The target was a DUF6398 domain-containing protein from Bacillales, with this sequence: MKDPKMLEKKEQLLQLVRGFCQEYLDEDYGQLSCKMVEKLGRKRTVPFMSGKLEIWAAGIIHAIGTINFLFDKSFEPYVSVHDICEYYGAAQSTTSQKSKLLRDMFKMGHFGGEFATQVSEQNNPFNKLISVNGIIVSDDFFEK

The starting nanobody, numbered sequentially along its chain, was: EVQLVESGGGLVQAGGSLRLSCVASGITLSDRSLAWYRQPPGNERDWVATIGAGFTIYADSVKGRFTVSRDNAKNTLYLQMNSLEPEDTATYYCWDFRNRIWGQGTLVTVSS

Folding the sequences together gives this model.
Amino acid sequence: MKDPKMLEKKEQLLQLVRGFCQEYLDEDYGQLSCKMVEKLGRKRTVPFMSGKLEIWAAGIIHAIGTINFLFDKSFEPYVSVHDICEYYGAAQSTTSQKSKLLRDMFKMGHFGGEFATQVSEQNNPFNKLISVNGIIVSDDFFEK
Amino acid sequence: EVQLVESGGGLVQAGGSLRLSCVASGITLSDRSLAWYRQPPGNERDWVATIGAGFTIYADSVKGRFTVSRDNAKNTLYLQMNSLEPEDTATYYCWDFRNRIWGQGTLVTVSS
């Protein structure tokens, strides 16, 4: 049974990441961000028990965004690092450091990981799944 | 027409350095998500590094040894490879995520 104070902070962090994702992103980012919060809460030493929850939320969105083309204007959804930092009241350098820590902790590579969005998977050059009218199909679907 | 052309490959001794170039035409590289991949002989193409707007990410096998960068004035992506090992022997490709295109590749051979 986890400490009640940890559970309170976890719920606050879940609401922080949901808020940004619901307003500026999508359900895919929302689910992935909440998944990361849950995984952090299951650690023996729960990282977000120290530091400001807004900085953790900014770092989480930034970490997931980095591996999923969030900061490339040619893809949707798009937000800037500045937008994330403004929303949470976090410095860009602090956000980037937290993001790096999270990406290292979860060994977040660029593709095929548990924090990849559908958009990211569709753009993996070795992924045989692609979207057709919102339905994921194999990329060999078009080879005939 | 969008094209990517890699160059700079060659034979190098273990421990040596090499810089690869990928010149783009038909697109502007600034703020785009681009990557280096490599294909060792007889193996599948593996991700090496990604550069995007304000970030770079590296495969664990090359962290600390390889640096990806771009020169927007020359519309060129670079891969600086230091402390090369025989395991780095591969054909190196650049990749544009948006247009889903590869370059032709440039061969790097690291001798022991």

All structures and outcomes described here were computed from models of the binding interface, and none was measured.

The first step, T50L in CDR2, was predicted to diminish binding sharply. The nanobody's Thr50 had both hydrogen-bonded to and rested against the target's His110, whereas the leucine variant could not be placed reliably on the target. Leucine is larger and has no hydroxyl, so a lost bond, crowding or both may have been responsible.

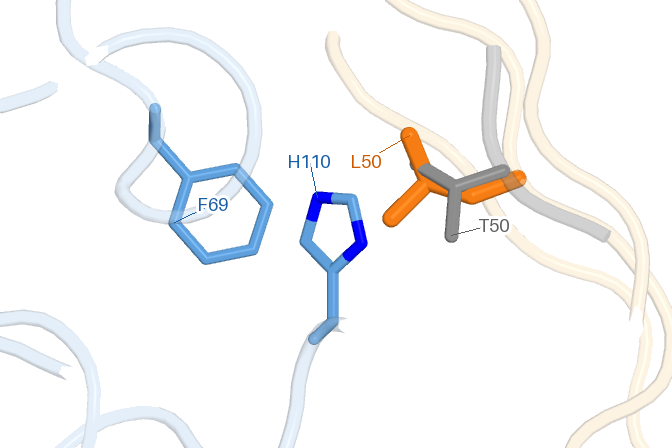
T50L beside the target's Phe69 and His110, with the old side chain in gray, the new one in orange and target residues in blue. These views use one predicted model apiece and draw its polar contacts as dashes; the text goes by what most predictions agree on, which may be fewer bonds.

With F97R in CDR3, computed binding went far down. Phe97 had nestled against the target's Phe69, Phe75 and Phe111, and the arginine variant had no dependable binding geometry. This aromatic cluster probably offered too little to compensate for burying a charge.

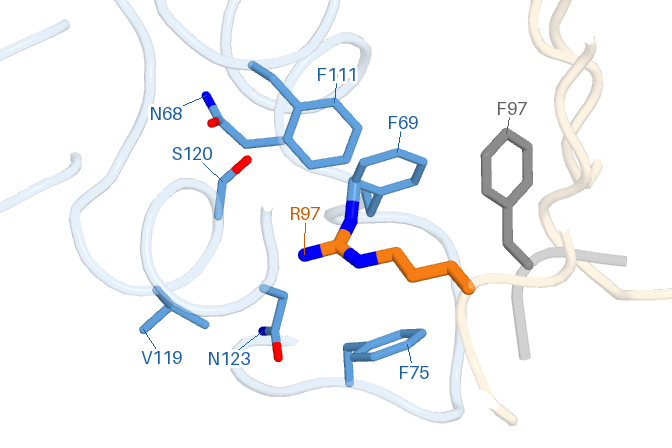
F97R among the target's Phe69, Phe75, Phe111 and Asn123.

F55R, in CDR2, came out far behind in the prediction. The original ring had leaned on the target's Thr66, but with arginine the complex became uncertain. A long, charged side chain may have been a poor partner for that small, neutral residue.

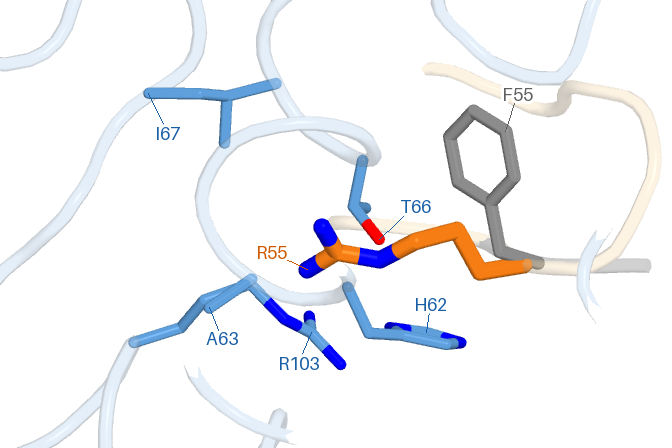
F55R overlaid on the parent's pose, near the target's His62, Thr66 and Arg103.

Next, D31P+T50S was predicted to be strongly deleterious. Asp31 in CDR1 had only grazed the target's Asp72, while Thr50 had bonded to its His110, and the variant's contacts could not be trusted. Serine keeps a hydroxyl but lacks threonine's methyl group, and proline restricts the backbone, so either mutation could have done the damage.

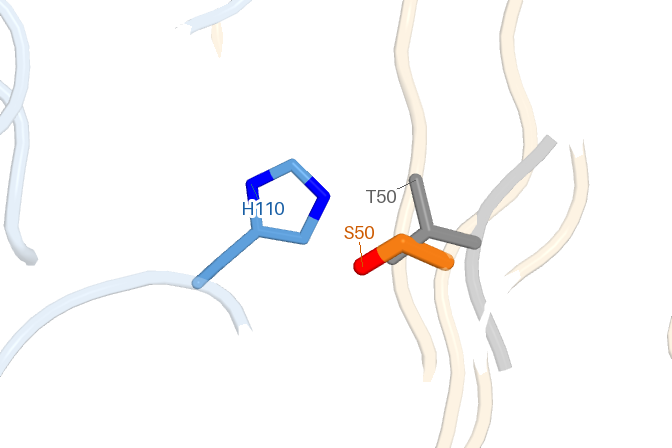
T50S next to the target's His110.

Computed binding also fell steeply with T50Q+F55Q. The parent's residues had met the target at His110 and Thr66, respectively, and no convincing arrangement emerged for the glutamines. Their flexible, polar side chains may have replaced compact or nonpolar contacts poorly, though the two effects could not be separated.

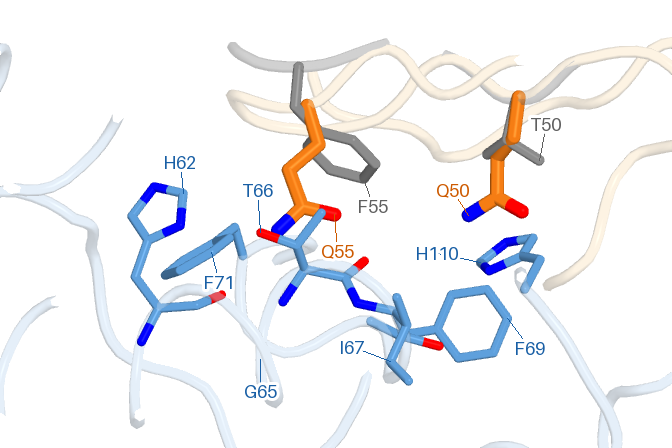
T50Q+F55Q superimposed on the parent's pose, with the target's Thr66, Phe71 and His110.

R100T, in CDR3, was predicted to diminish binding. Arg100 had donated a hydrogen bond to the backbone of the target's Gln122. The threonine variant's placement was unclear, but so short a side chain would probably not span the same gap.

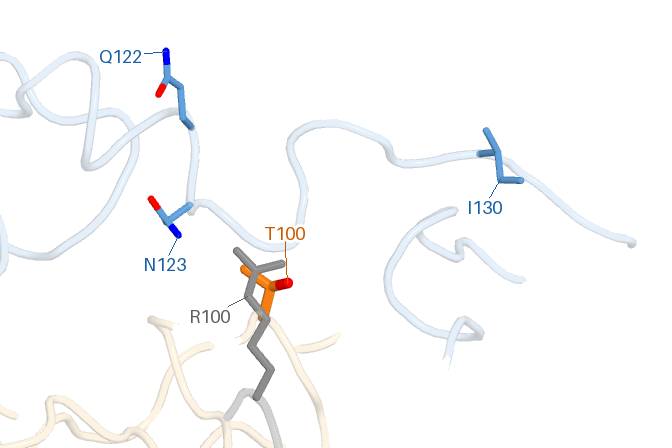
R100T near the target's Gln122, Asn123 and Ile130.

At the same position, R100Y came out far behind the parent in the prediction. Again, no reliable model showed what replaced the bond to the target's Gln122. Taken together, the two substitutions suggested that a hydroxyl, on a short side chain or a rigid ring, could not stand in for arginine's flexible reach and charged tip.

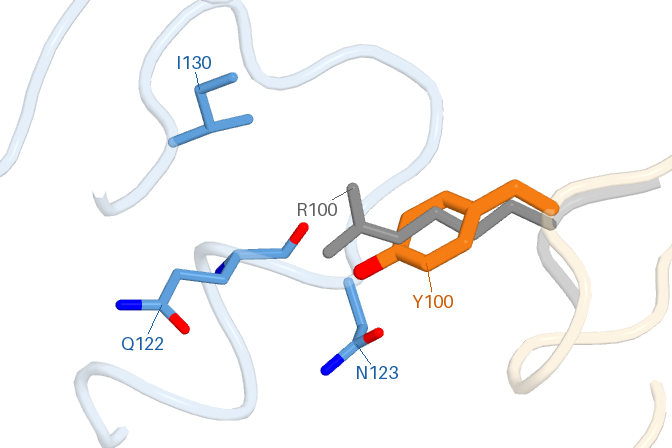
R100Y set onto the parent's pose, beside the target's Gln122, Asn123 and Ile130.

The CDR3 mutation R98W was predicted to be neutral and was not kept. Arg98 had lain against the target's Ser74 and Phe75 and hydrogen-bonded to the Ser74 backbone. Tryptophan preserved the packing without the bond, so either that bond mattered little or the broad ring made up for it.

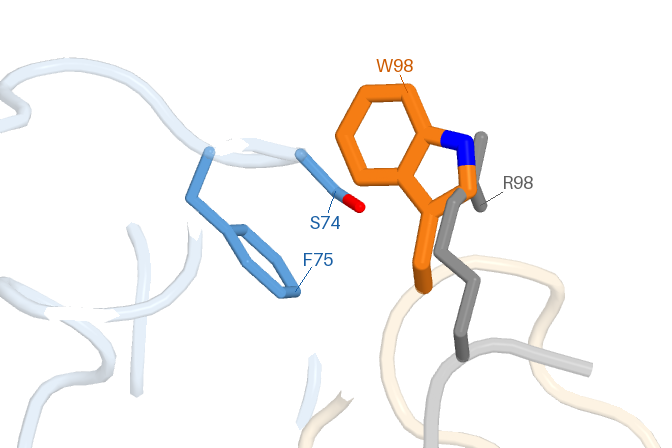
R98W alongside the target's Ser74 and Phe75.

With T50Y+R98M, computed binding went down. The parent had engaged the target's His110 through Thr50, and its Ser74 and Phe75 through Arg98, but the variant's fit was unresolved. Because position 98 had tolerated tryptophan, the bulky tyrosine was the likelier culprit, although neither mutation was tested alone.

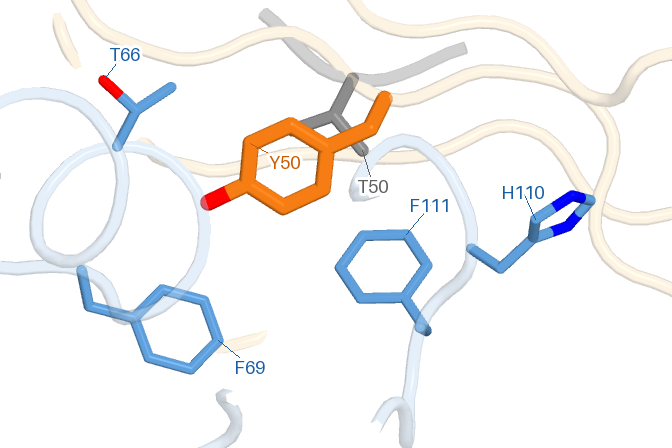
T50Y amid the target's Thr66, Phe69, His110 and Phe111.

The CDR2 pair A53N+I57L was predicted to boost binding and became the new parent. Ile57 had packed against the target's Thr66, whereas Leu57 also reached Ile67, Arg103 and His110. Asn53, like the alanine before it, only brushed the target's Phe71. Elsewhere, the nanobody's Arg98 lost its bond to the target's Ser74 backbone. Leucine branches farther from the backbone than isoleucine, and its wider packing plausibly supplied the gain, but this step did not isolate it.

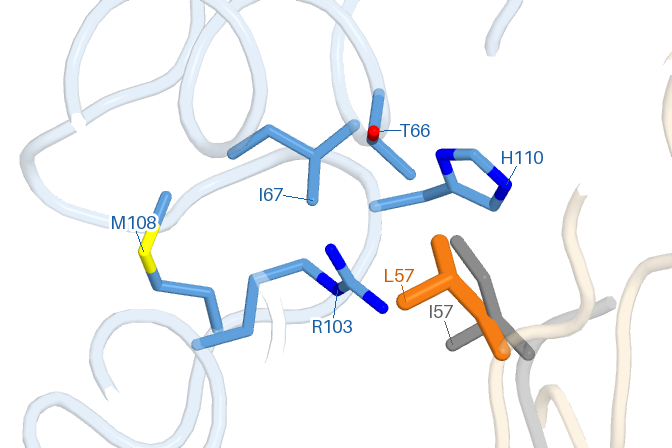
I57L with the target's Thr66, Ile67, Arg103 and His110.

R32Y, in CDR1, came out ahead in the prediction and was carried forward. Arg32 had made only glancing contact with the target's Asp72, and Tyr32 touched Asp72 and Ser74 just as lightly. These contacts did not explain the improvement.

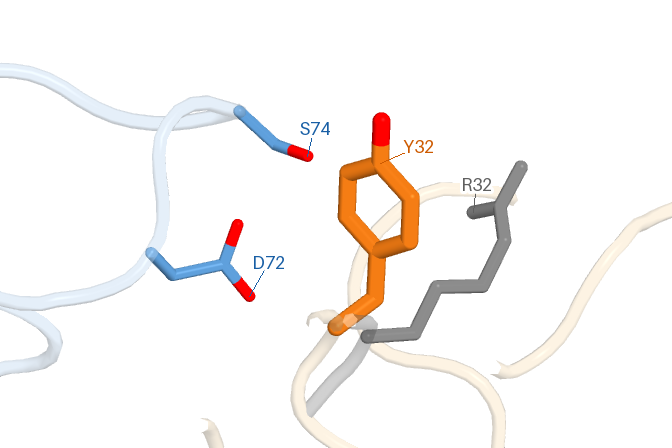
R32Y near the target's Asp72 and Ser74.

T50E+T56V sent computed binding far down. Thr50 had bonded to the target's His110, Thr56 had scarcely reached its Arg103, and the variant found no well-defined position. A longer, charged side chain at position 50 may have disrupted the fit. This agreed with the losses in every variant that replaced Thr50, though valine could have contributed.

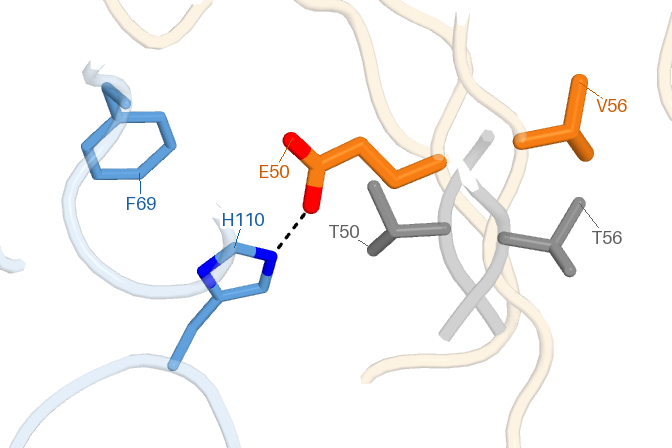
T50E+T56V with the target's Phe69 and His110.

Back at position 55, F55V was predicted to be beneficial and joined the parent. Phe55 had by now been contacting the target's Thr66 and Phe71, and valine retained both partners. The nanobody's Arg100 also gained a hydrogen bond to the backbone of the target's Asn124. A smaller side chain may have let the nanobody settle more favorably while keeping this site nonpolar, unlike the earlier arginine and glutamine.

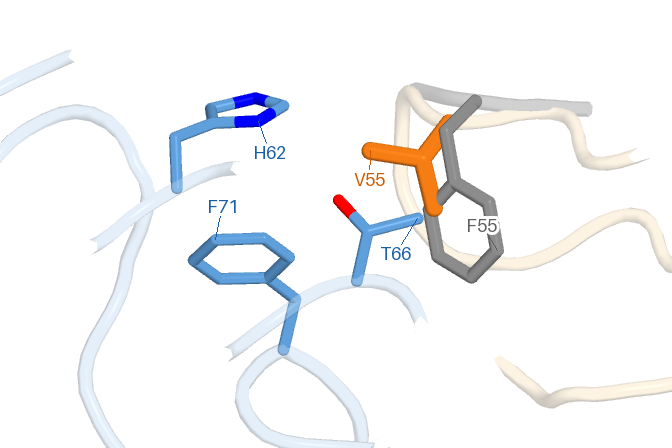
F55V beside the target's His62, Thr66 and Phe71.

Its neighbor's mutation, T56D, came out behind in the prediction. Thr56 had skimmed the target's Arg103, but aspartate made no lasting contact despite its complementary charge. The nanobody's Asn53 gained a bond to the target's Phe71 backbone, while Val55 and Leu57 lost their packing against the target's Phe71 and Gly109, respectively. The loop appeared to have shifted, giving up more than the new bond repaid.

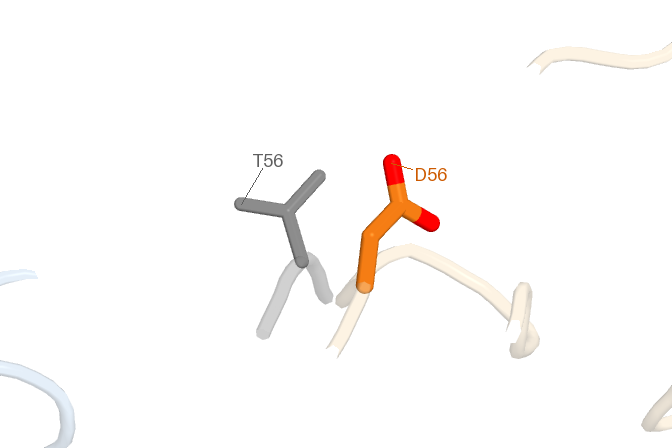
T56D, with no target residue close enough to be drawn.

F97Y left computed binding essentially unchanged, and the parent kept its phenylalanine. Both rings sat against the target's Phe69, Phe75, Phe111 and Asn123. The site seemed to have room for the added hydroxyl but drew no clear benefit from it.

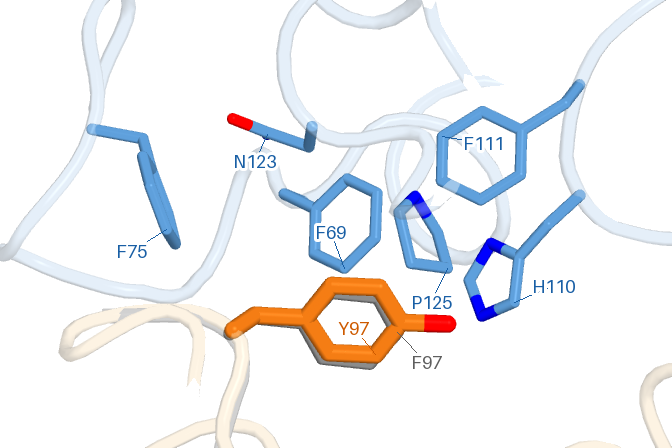
F97Y among the target's Phe69, Phe75, Phe111 and Asn123.

F97N was predicted to diminish binding greatly. The ring that had met the target's phenylalanine cluster was gone, and the modelled complex was no longer dependable. Since arginine had also fared badly while tyrosine was tolerated, this position apparently needed a large, probably aromatic, hydrophobic surface.

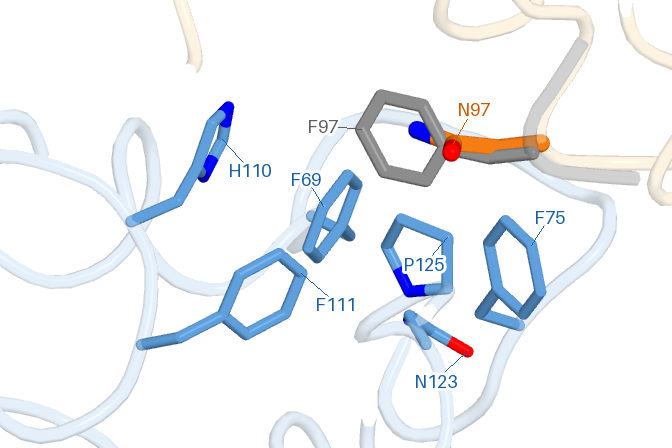
F97N overlaid on the parent's pose, with the target's Phe69, Phe75, Phe111 and Asn123.

L57T was predicted to be highly deleterious. In this parent, Leu57 had rested on the target's Ile67, Gly109 and His110, while the threonine variant could not be positioned with confidence. Shorter and more polar than leucine or isoleucine, threonine probably could not cover that patch.

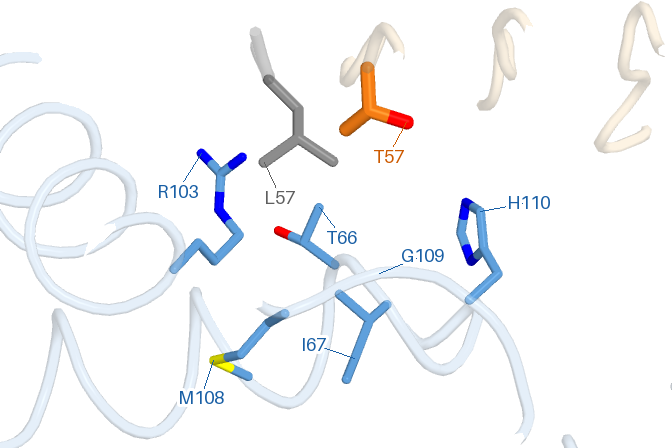
L57T near the target's Ile67, Gly109 and His110.

The best design overall carried R32Y+A53N+F55V+I57L and came out far ahead of the starting nanobody in the prediction, with a confidently modelled interface. Its sequence was: EVQLVESGGGLVQAGGSLRLSCVASGITLSDYSLAWYRQPPGNERDWVATIGNGVTLYADSVKGRFTVSRDNAKNTLYLQMNSLEPEDTATYYCWDFRNRIWGQGTLVTVSS

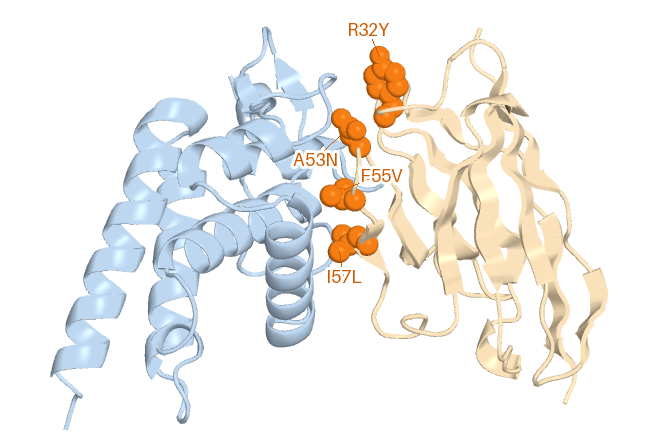
The whole final complex, with the target in pale blue, the nanobody in pale orange and the side chains that differ from the start as orange spheres.

Against this target, the predictions favored an aromatic ring at nanobody position 97, facing the target's Phe69, Phe75 and Phe111. They also favored threonine at 50 to bond with the target's His110, and arginine at 100 to reach its backbone at Gln122 and Asn124. In CDR2, nonpolar side chains of suitable shape did best, with Val55 on the target's Thr66 and Phe71, and Leu57 on its Ile67, Gly109 and His110. Asn53, introduced together with Leu57, ended up against the target's Phe71. Tyrosine was preferred at 32 for unclear reasons, and position 98 accepted arginine or tryptophan.

Several nanobody residues that were never varied completed the modelled interface. Tyr37, Arg45, Trp95 and Trp102 together covered the target's Pro125 and Phe126, and Trp47 lay against its Gly109 and His110. Ser33 hydrogen-bonded to the target's Asp72, and Lys63 formed a salt bridge with its Asp104.

The predictions disfavored arginine or asparagine at 97, arginine at 55, aspartate at 56, threonine at 57, and every variant that gave up Thr50 or Arg100. On the whole, they favored preserving those hydrogen-bonding residues and the ring at 97 while refining the nonpolar fit around them.